Student: What chemical problem does this site on a Bacteroidia nuclear pore complex subunit pose for a minibinder?

The target is: MKDLYIDNTPSTPEINFKSSGHLSIKGKSLPEDPKKFYGPIFKWADNICAKEVELDIKLEYVNTSSSKRIIEFIKSLDNNRKIKKINLNWFYEADDPDMLEFGEMIQHSLRRTKSSYIEYEDSTE

The starting binder is: QNIKFDEYFDLYFEEFQKVANELGYVDKEEVKKLLRKEVRKFLKKNGIPSDQPPSEKTLKKIFMKVILQFLIDNDDQ

Predicted starting complex, target first:
């Protein structure tokens, strides 16, 4: 299977999914059509072969409709019996406690995914 | 007590409806019931008498939390 890469824009995140099981979604998510933008990541995951998955989520901003897609994707991995070990690395800005809470709400619904919460600061200095 | 909640719900329901359309169907009255429950929990947790309405900022935060929880709980549909 091929890696999936989608370059970021001001309104859509970078998607970097490696066949090794190292997956990341980073940036801002305000797509005009979230279902269309996120559709490829679900198709890619249907064919995942990696036995261990590490998913990095670093969303500086996410609208509600994108939140739905993120939730669905994480839960699809959690329910995928081909994956033996799943780690979710949830990145949040120090001044964005609502993003941390979102990650915690998702984790409460997961059955086998282990979550790590990684605080970061804006590196504009 | 319920006046500010109903006004808030009606004012912001269109934003919720956009998300709900992606799910295909969402029962407005079921969501409203969940929001009332979460507002009552917030008031109790923070020691706020039930006859004091929360601020608009607080209601907006509770509303977003309920939407997110609803999306999490109804992902299987």

Tutor: It must cover a hydrophobic patch bordered by both kinds of charge. Its third helix lays Leu68 and Ile72 across target Ile71, Phe102, Met105 and Ile106, while its Lys61 and Lys65 pair with target Asp98 and Glu101. Residues belong to the binder unless I assign them to the target. All structures and binding changes here are computed, with no measurement to confirm them.

Student: Which way does binding move with Leu23→Ala/Leu68→Ile?

Tutor: Downward, by prediction. In the parent, our best design so far, Leu23 on helix 1 rests against target Lys68, and Leu68 against target Phe102. Alanine removes nonpolar surface and isoleucine reshapes it, but the variant has no reliable bound model to show which matters.

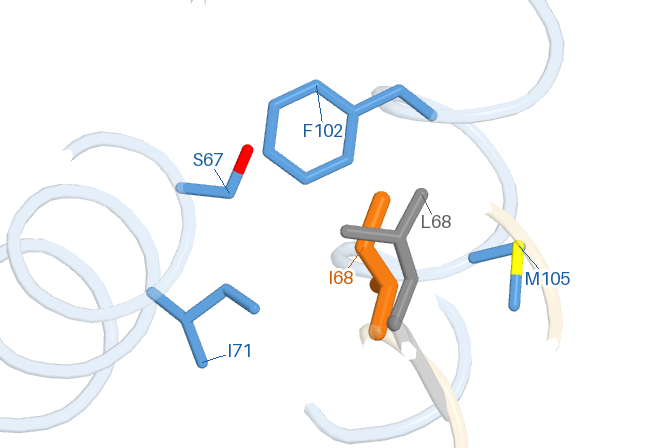
Leu68→Ile near target Phe102 and Met105, with the old side chain gray, the new one orange and target residues blue. Dashes in these pictures mark polar contacts in a single prediction; the text counts only contacts that most of the models share.

Student: Classify Val19→Leu/Glu22→Ile: is binding increased, decreased or unchanged?

Tutor: Predicted binding decreases. On helix 1, Val19 touches target Thr64 and Glu22 grazes target Ser65. Extra hydrophobic bulk may suit this polar edge poorly, though the new contacts are uncertain.

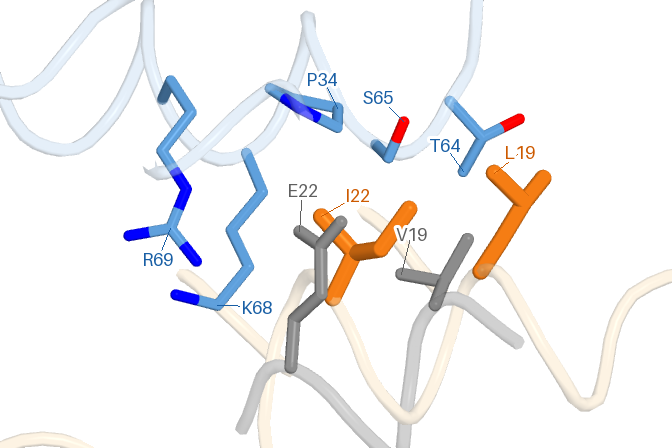
Val19→Leu/Glu22→Ile laid onto the parent's pose, near target Thr64, Ser65 and Lys68.

Student: Is Gln69→Asn/Ile72→Tyr worse than the parent?

Tutor: Yes, it is predicted to be worse. Gln69 lies against target Met105, and Ile72 sits amid the hydrophobic patch. Asparagine shortens the reach, while tyrosine brings a large ring that may not fit. Without a dependable pose, both explanations are tentative.

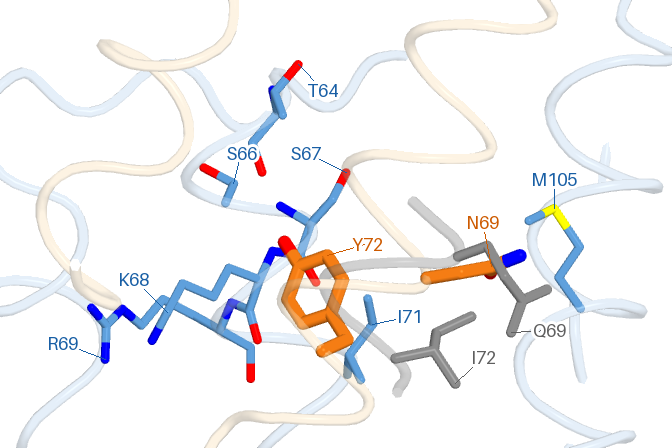
Gln69→Asn/Ile72→Tyr laid onto the parent's pose, with target Lys68, Ile71 and Met105.

Student: Would dropping Glu22→Gln/Gln69→Met mean missing a better binder?

Tutor: No, computed binding declines. Glutamine removes a negative charge near target Lys68 and Arg69, possibly weakening an attraction. Methionine seems a reasonable neighbor for target Met105, but the variant cannot be placed well enough to check.

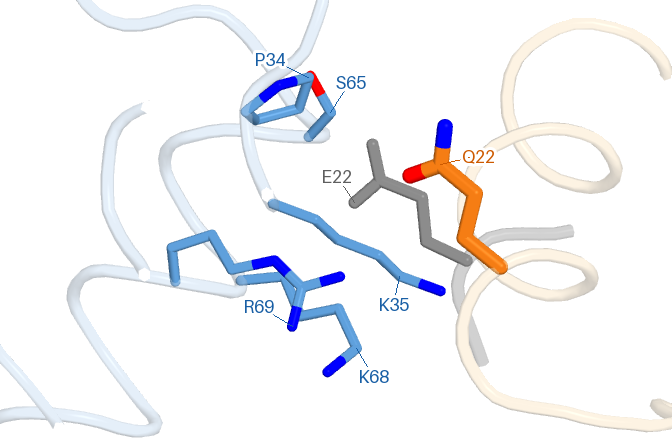
Glu22→Gln near target Lys35, Lys68 and Arg69.

Student: Is Gln69→Glu/Asp76→Phe harmful or helpful?

Tutor: Harmful, the prediction suggests. Glutamate puts a charge where glutamine meets nonpolar target Met105. In the binder's tail, Asp76 only brushes target Lys75, so a ring there may find little to bury against. The new arrangement is unresolved.

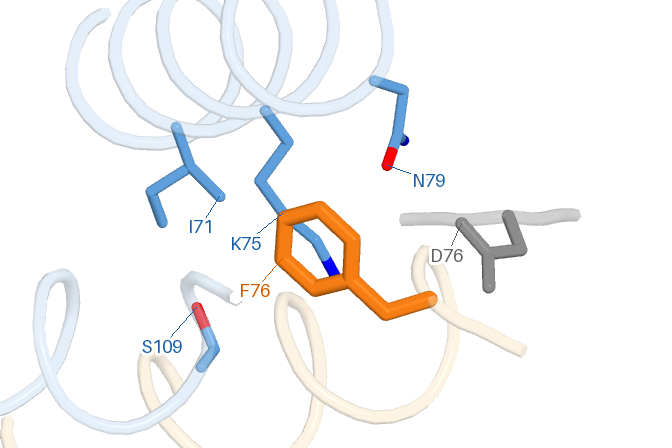
Asp76→Phe laid onto the parent's pose, near target Lys75 and Asn79.

Student: True or false: Ile72→Val/Asp75→Trp binds about as well as the parent.

Tutor: False; it is expected to bind worse. Valine trims a side chain that reaches target Ile71, Met105 and Ile106. Tryptophan removes Asp75's charge from beside target Glu72, but may be too bulky. No trustworthy pose separates these effects.

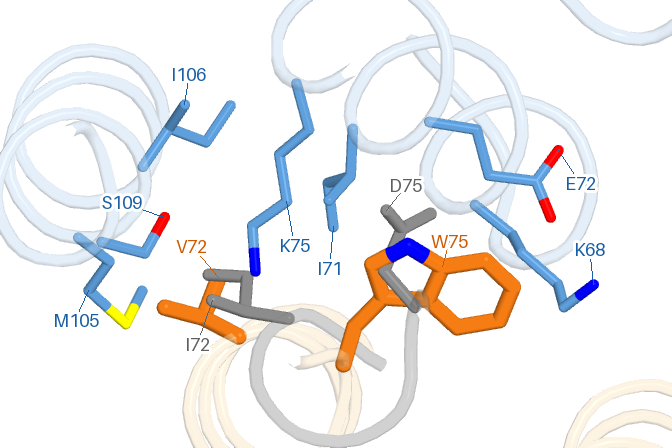
Ile72→Val/Asp75→Trp with target Ile71, Glu72, Lys75 and Met105.

Student: Where does Asn46→Lys/Asp75→Leu take binding?

Tutor: Upward, by prediction, so this becomes the parent. Just past helix 3, Leu75 meets target Lys68, Ile71 and Glu72 and makes a backbone hydrogen bond to target Lys75. Val19 also gains contacts with target Ser65 and Lys68. Relief of the repulsion between Asp75 and target Glu72 is a plausible cause. Position 46, on helix 2, has no lasting target contact before or after, although it could contribute indirectly.

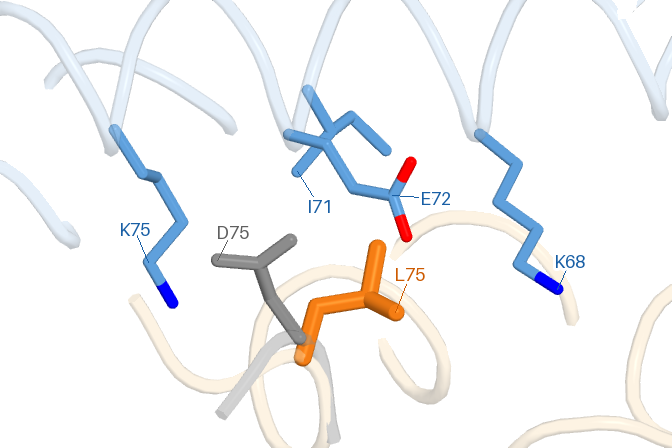
Asp75→Leu beside target Lys68, Ile71, Glu72 and Lys75.

Student: How would you classify the effect of Val19→Phe/Leu68→Met?

Tutor: As a large predicted decrease. Val19 now nestles against target Thr64, Ser65 and Lys68, where a ring may be crowded. Methionine offers target Phe102 a more flexible partner than leucine. Neither new side chain can be located reliably.

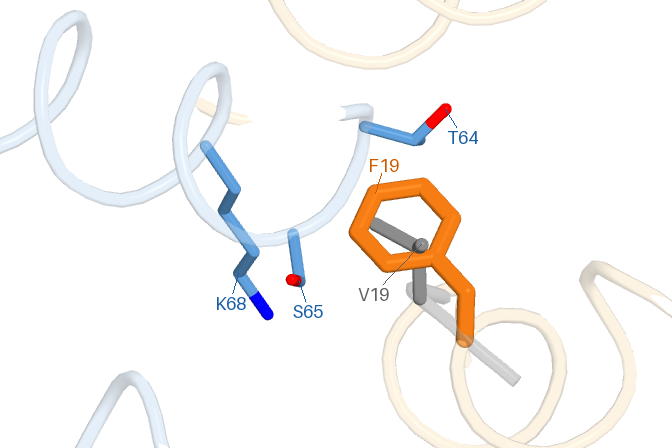
Val19→Phe beside target Thr64, Ser65 and Lys68.

Student: Does Glu22→Arg/Gln77→Tyr bind worse than the parent?

Tutor: Yes, far worse, as modelled. The parent's Glu22 forms salt bridges with target Lys68 and Arg69, so arginine probably turns attraction into repulsion. Terminal Gln77 hardly reaches target Lys75, and with the variant's placement uncertain, tyrosine's role is unknown.

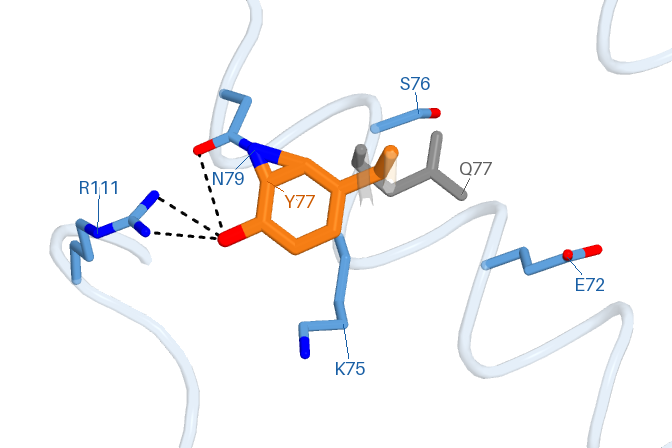
Gln77→Tyr near target Lys75, Ser76 and Asn79.

Student: Would dropping Leu68→Ile/Leu75→Ala mean missing a better binder?

Tutor: Yes, keep it; predicted binding improves, and it becomes the parent. Ile68 retains target Phe102 and adds target Met105. Ala75 touches only target Lys75, giving up leucine's wider contacts. Meanwhile Leu23 regains target Lys68, and Val19 loses its backbone hydrogen bond to that residue. Ile68 fares poorly alongside Ala23 in the starting design, so either that alanine is responsible or isoleucine's value depends on context.

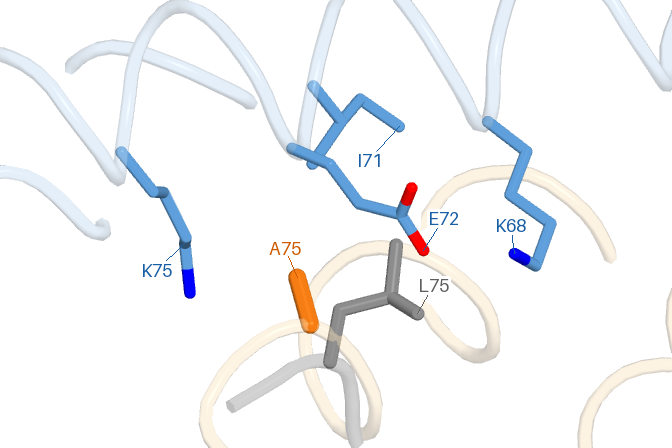
Leu75→Ala near target Ile71, Glu72 and Lys75.

Student: Does Tyr25→Met/Ile72→Leu hurt or help?

Tutor: It hurts predicted binding badly. Tyr25, in a loop, has no persistent target contact, whereas Ile72 fits against target Ile71, Met105 and Ile106. Moving its branch point may spoil that fit, or losing tyrosine may disturb the binder itself. There is no convincing bound model to decide.

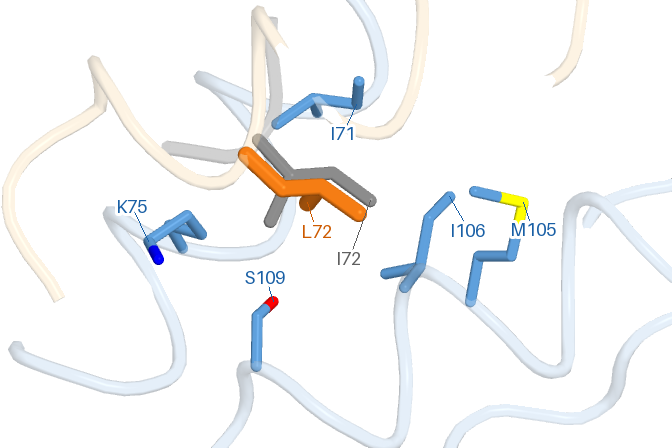
Ile72→Leu among target Ile71, Met105 and Ile106.

Student: True or false: Lys61→Arg/Ala75→Leu and the parent bind about equally.

Tutor: False; computed binding is much weaker. Arg61 forms salt bridges with target Asp98 and Glu101, which this parent's lysine only skims, and Leu75 reaches target Lys68, Ile71 and Glu72. Yet Ile72 loses target Ile106. Perhaps added bulk at the ends unseats the middle of the helix.

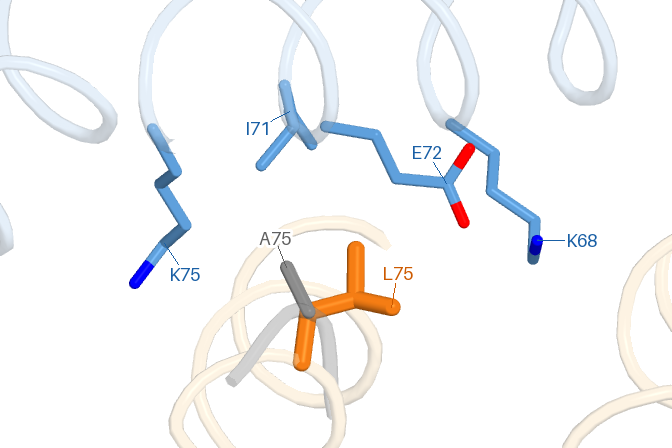
Ala75→Leu beside target Lys68, Ile71 and Glu72.

Student: Which direction does binding move with Glu15→His/Lys65→Arg?

Tutor: Downward, in the prediction. Arg65 preserves lysine's contacts with target Glu101 and Met105. His15, however, loses glutamate's hydrogen bond to target Thr64, and Glu22's salt bridges to target Lys68 and Arg69 disappear. That suggests a loosened helix 1.

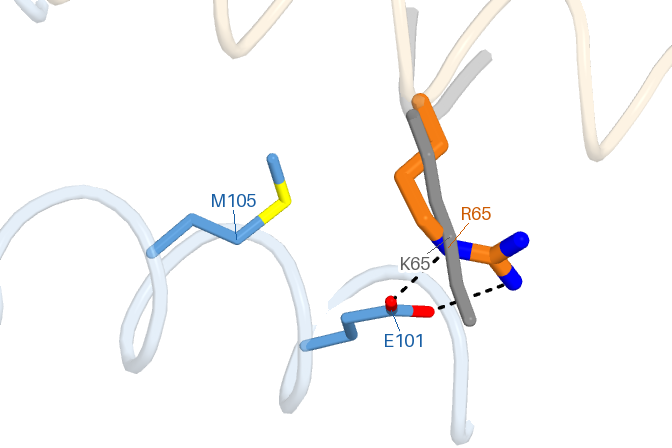
Lys65→Arg beside target Glu101 and Met105.

Student: Is binding increased, decreased or unchanged with Glu22→Asn/Gln69→Trp?

Tutor: Predicted binding falls sharply. Short, neutral asparagine cannot replace Glu22's salt bridges, and tryptophan may overfill the space by target Met105. Both are inferences from the parent, since the variant settles into no clear pose.

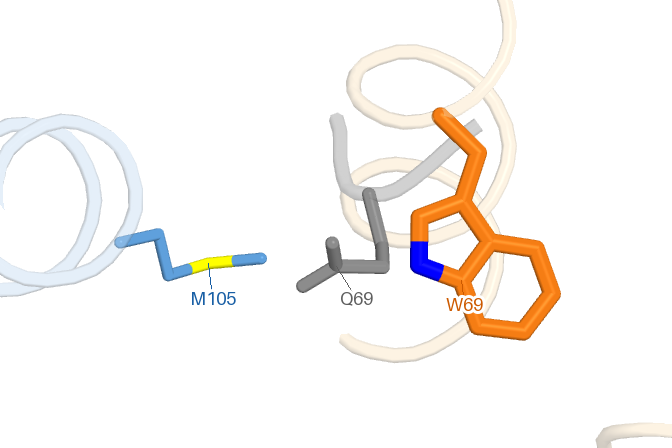
Gln69→Trp laid onto the parent's pose, beside target Met105.

Student: Is Lys61→Arg/Leu71→Val worse than the parent?

Tutor: Yes, it is predicted to be far worse. Arg61 again pairs with target Asp98 and Glu101. On helix 3, Val71 keeps leucine's partners, target Lys68 and Ile71, but neighboring Ile72 loses its backbone hydrogen bond to target Lys75. Valine is shorter and less suited to helices, which may alter how this end sits.

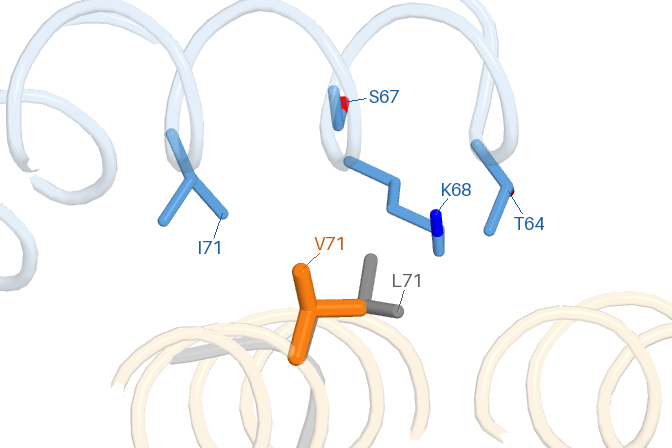
Leu71→Val near target Lys68 and Ile71.

Student: Would dropping Val66→Ala/Asp76→Asn mean missing a better binder?

Tutor: Yes, one predicted to be far better, and it becomes the parent. Position 76 trades a salt bridge with target Lys75 for a hydrogen bond to the backbone of target Glu72; asparagine's amide can donate one where aspartate's carboxylate cannot. Glu22 gains contact with target Lys35, and Lys61 a salt bridge with target Glu101. Neither residue at 66 steadily touches the target, but alanine may stabilize helix 3, so the credit stays with the pair.

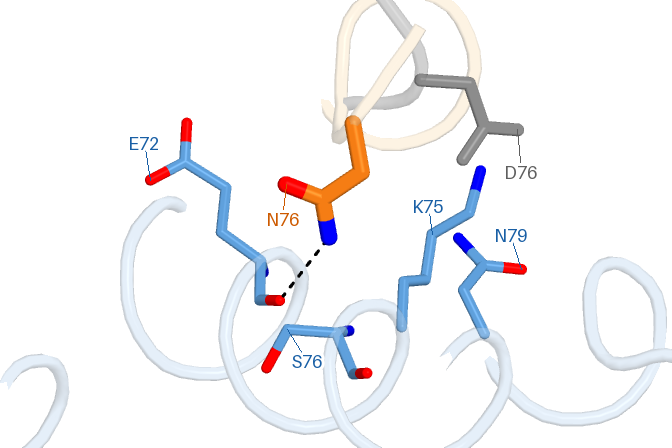
Asp76→Asn near target Glu72, Lys75 and Ser76.

Student: Is Lys61→Arg/Met64→Phe harmful or helpful?

Tutor: Neither, by prediction, so the parent stays. Arg61 keeps both salt bridges, and Phe64 lies against target Asp98 and Phe102, where methionine merely grazes the former. The added contacts bring no evident gain. Arginine looks tolerable here, casting suspicion on its earlier companions, Leu75 and Val71, unless phenylalanine is masking a cost.

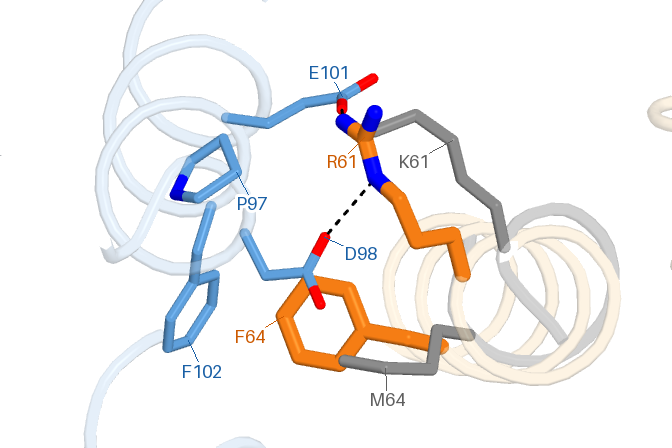
Lys61→Arg/Met64→Phe with target Asp98, Glu101 and Phe102.

Student: True or false: Leu71→Ile/Ala75→Leu roughly matches the parent.

Tutor: False; modelled binding is far weaker. Position 71 keeps its partners, and Leu75 adds target Ile71. However, Ile72 loses its backbone hydrogen bond to target Lys75, and Glu22 leaves target Lys35. Either the new branching or the added bulk could shift the binder.

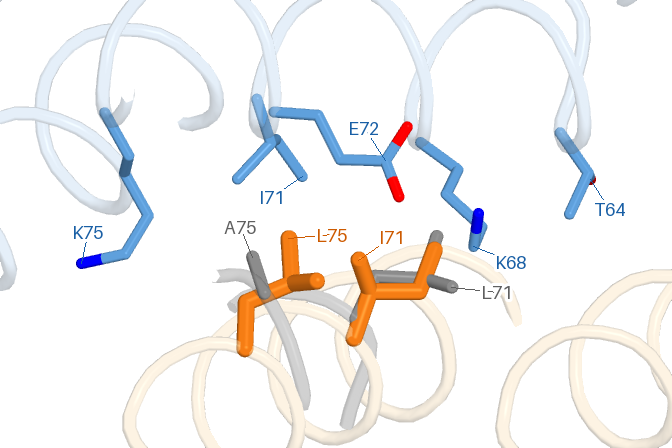
Leu71→Ile/Ala75→Leu with target Lys68, Ile71, Glu72 and Lys75.

Student: Which way does binding go with Leu23→Ala/Leu71→Ile?

Tutor: Steeply downward, as computed. Position 71 again keeps its partners, but Ala23 scarcely reaches target Lys68. Val19 swaps packing against that lysine for a backbone hydrogen bond, and Glu22 loses target Lys35. The long hydrocarbon stem of target Lys68 probably benefits from nonpolar cover, though isoleucine may share the blame.

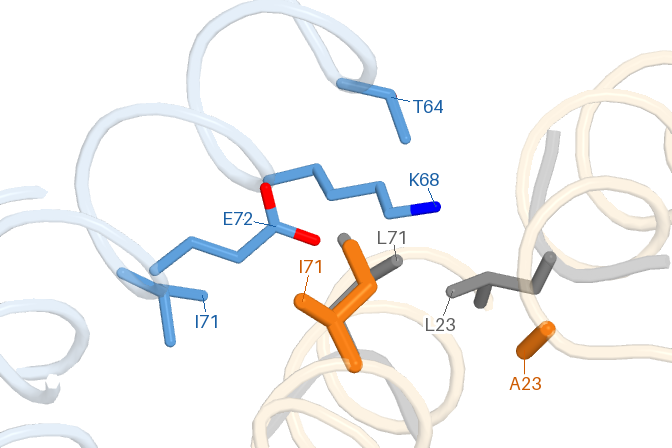
Leu23→Ala/Leu71→Ile near target Thr64, Lys68 and Ile71.

Student: Which design comes out best overall?

Tutor: The one carrying Asn46→Lys/Val66→Ala/Leu68→Ile/Asp75→Ala/Asp76→Asn. It is predicted to bind far better than the start, with a confidently modelled interface.

Its sequence is: QNIKFDEYFDLYFEEFQKVANELGYVDKEEVKKLLRKEVRKFLKKKGIPSDQPPSEKTLKKIFMKAIIQFLIDNANQ

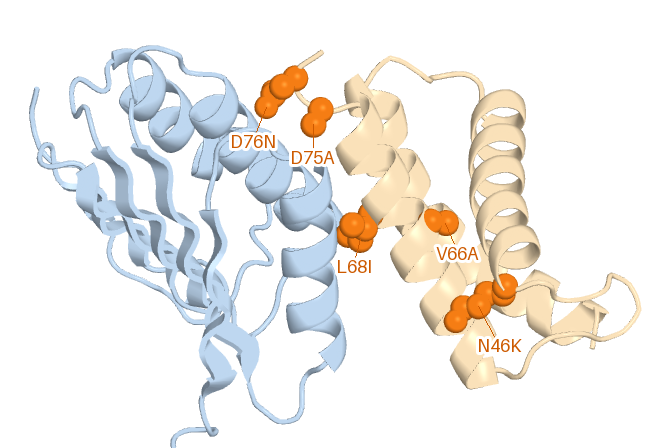
The whole final complex, with the target pale blue, the binder pale orange and side chains that differ from the start as orange spheres.

Student: So what does this target want from a binder?

Tutor: The predictions favor closely fitted aliphatic side chains at the center: Ile68 on target Phe102 and Met105, Ile72 on target Ile71 and Met105, and Val19, Leu23 and Leu71 around target Lys68. Gln69 also covers target Met105. Around these, they favor complementary charges, with Glu22 facing target Lys68 and Arg69, and Lys61 and Lys65 facing the acidic patch of target Asp98 and Glu101. Near target Glu72 they favor neutral residues, a small Ala75 and a hydrogen-bonding Asn76.

Because the mutations come in pairs, each individual preference is an inference. Still, the predictions argue against removing the acid at 22, shortening Leu23, reshaping 71 or 72, or placing large rings at 19 or 69. Extra contacts at the edges do not appear to repay disturbing Ile72's packing or its backbone hydrogen bond to target Lys75.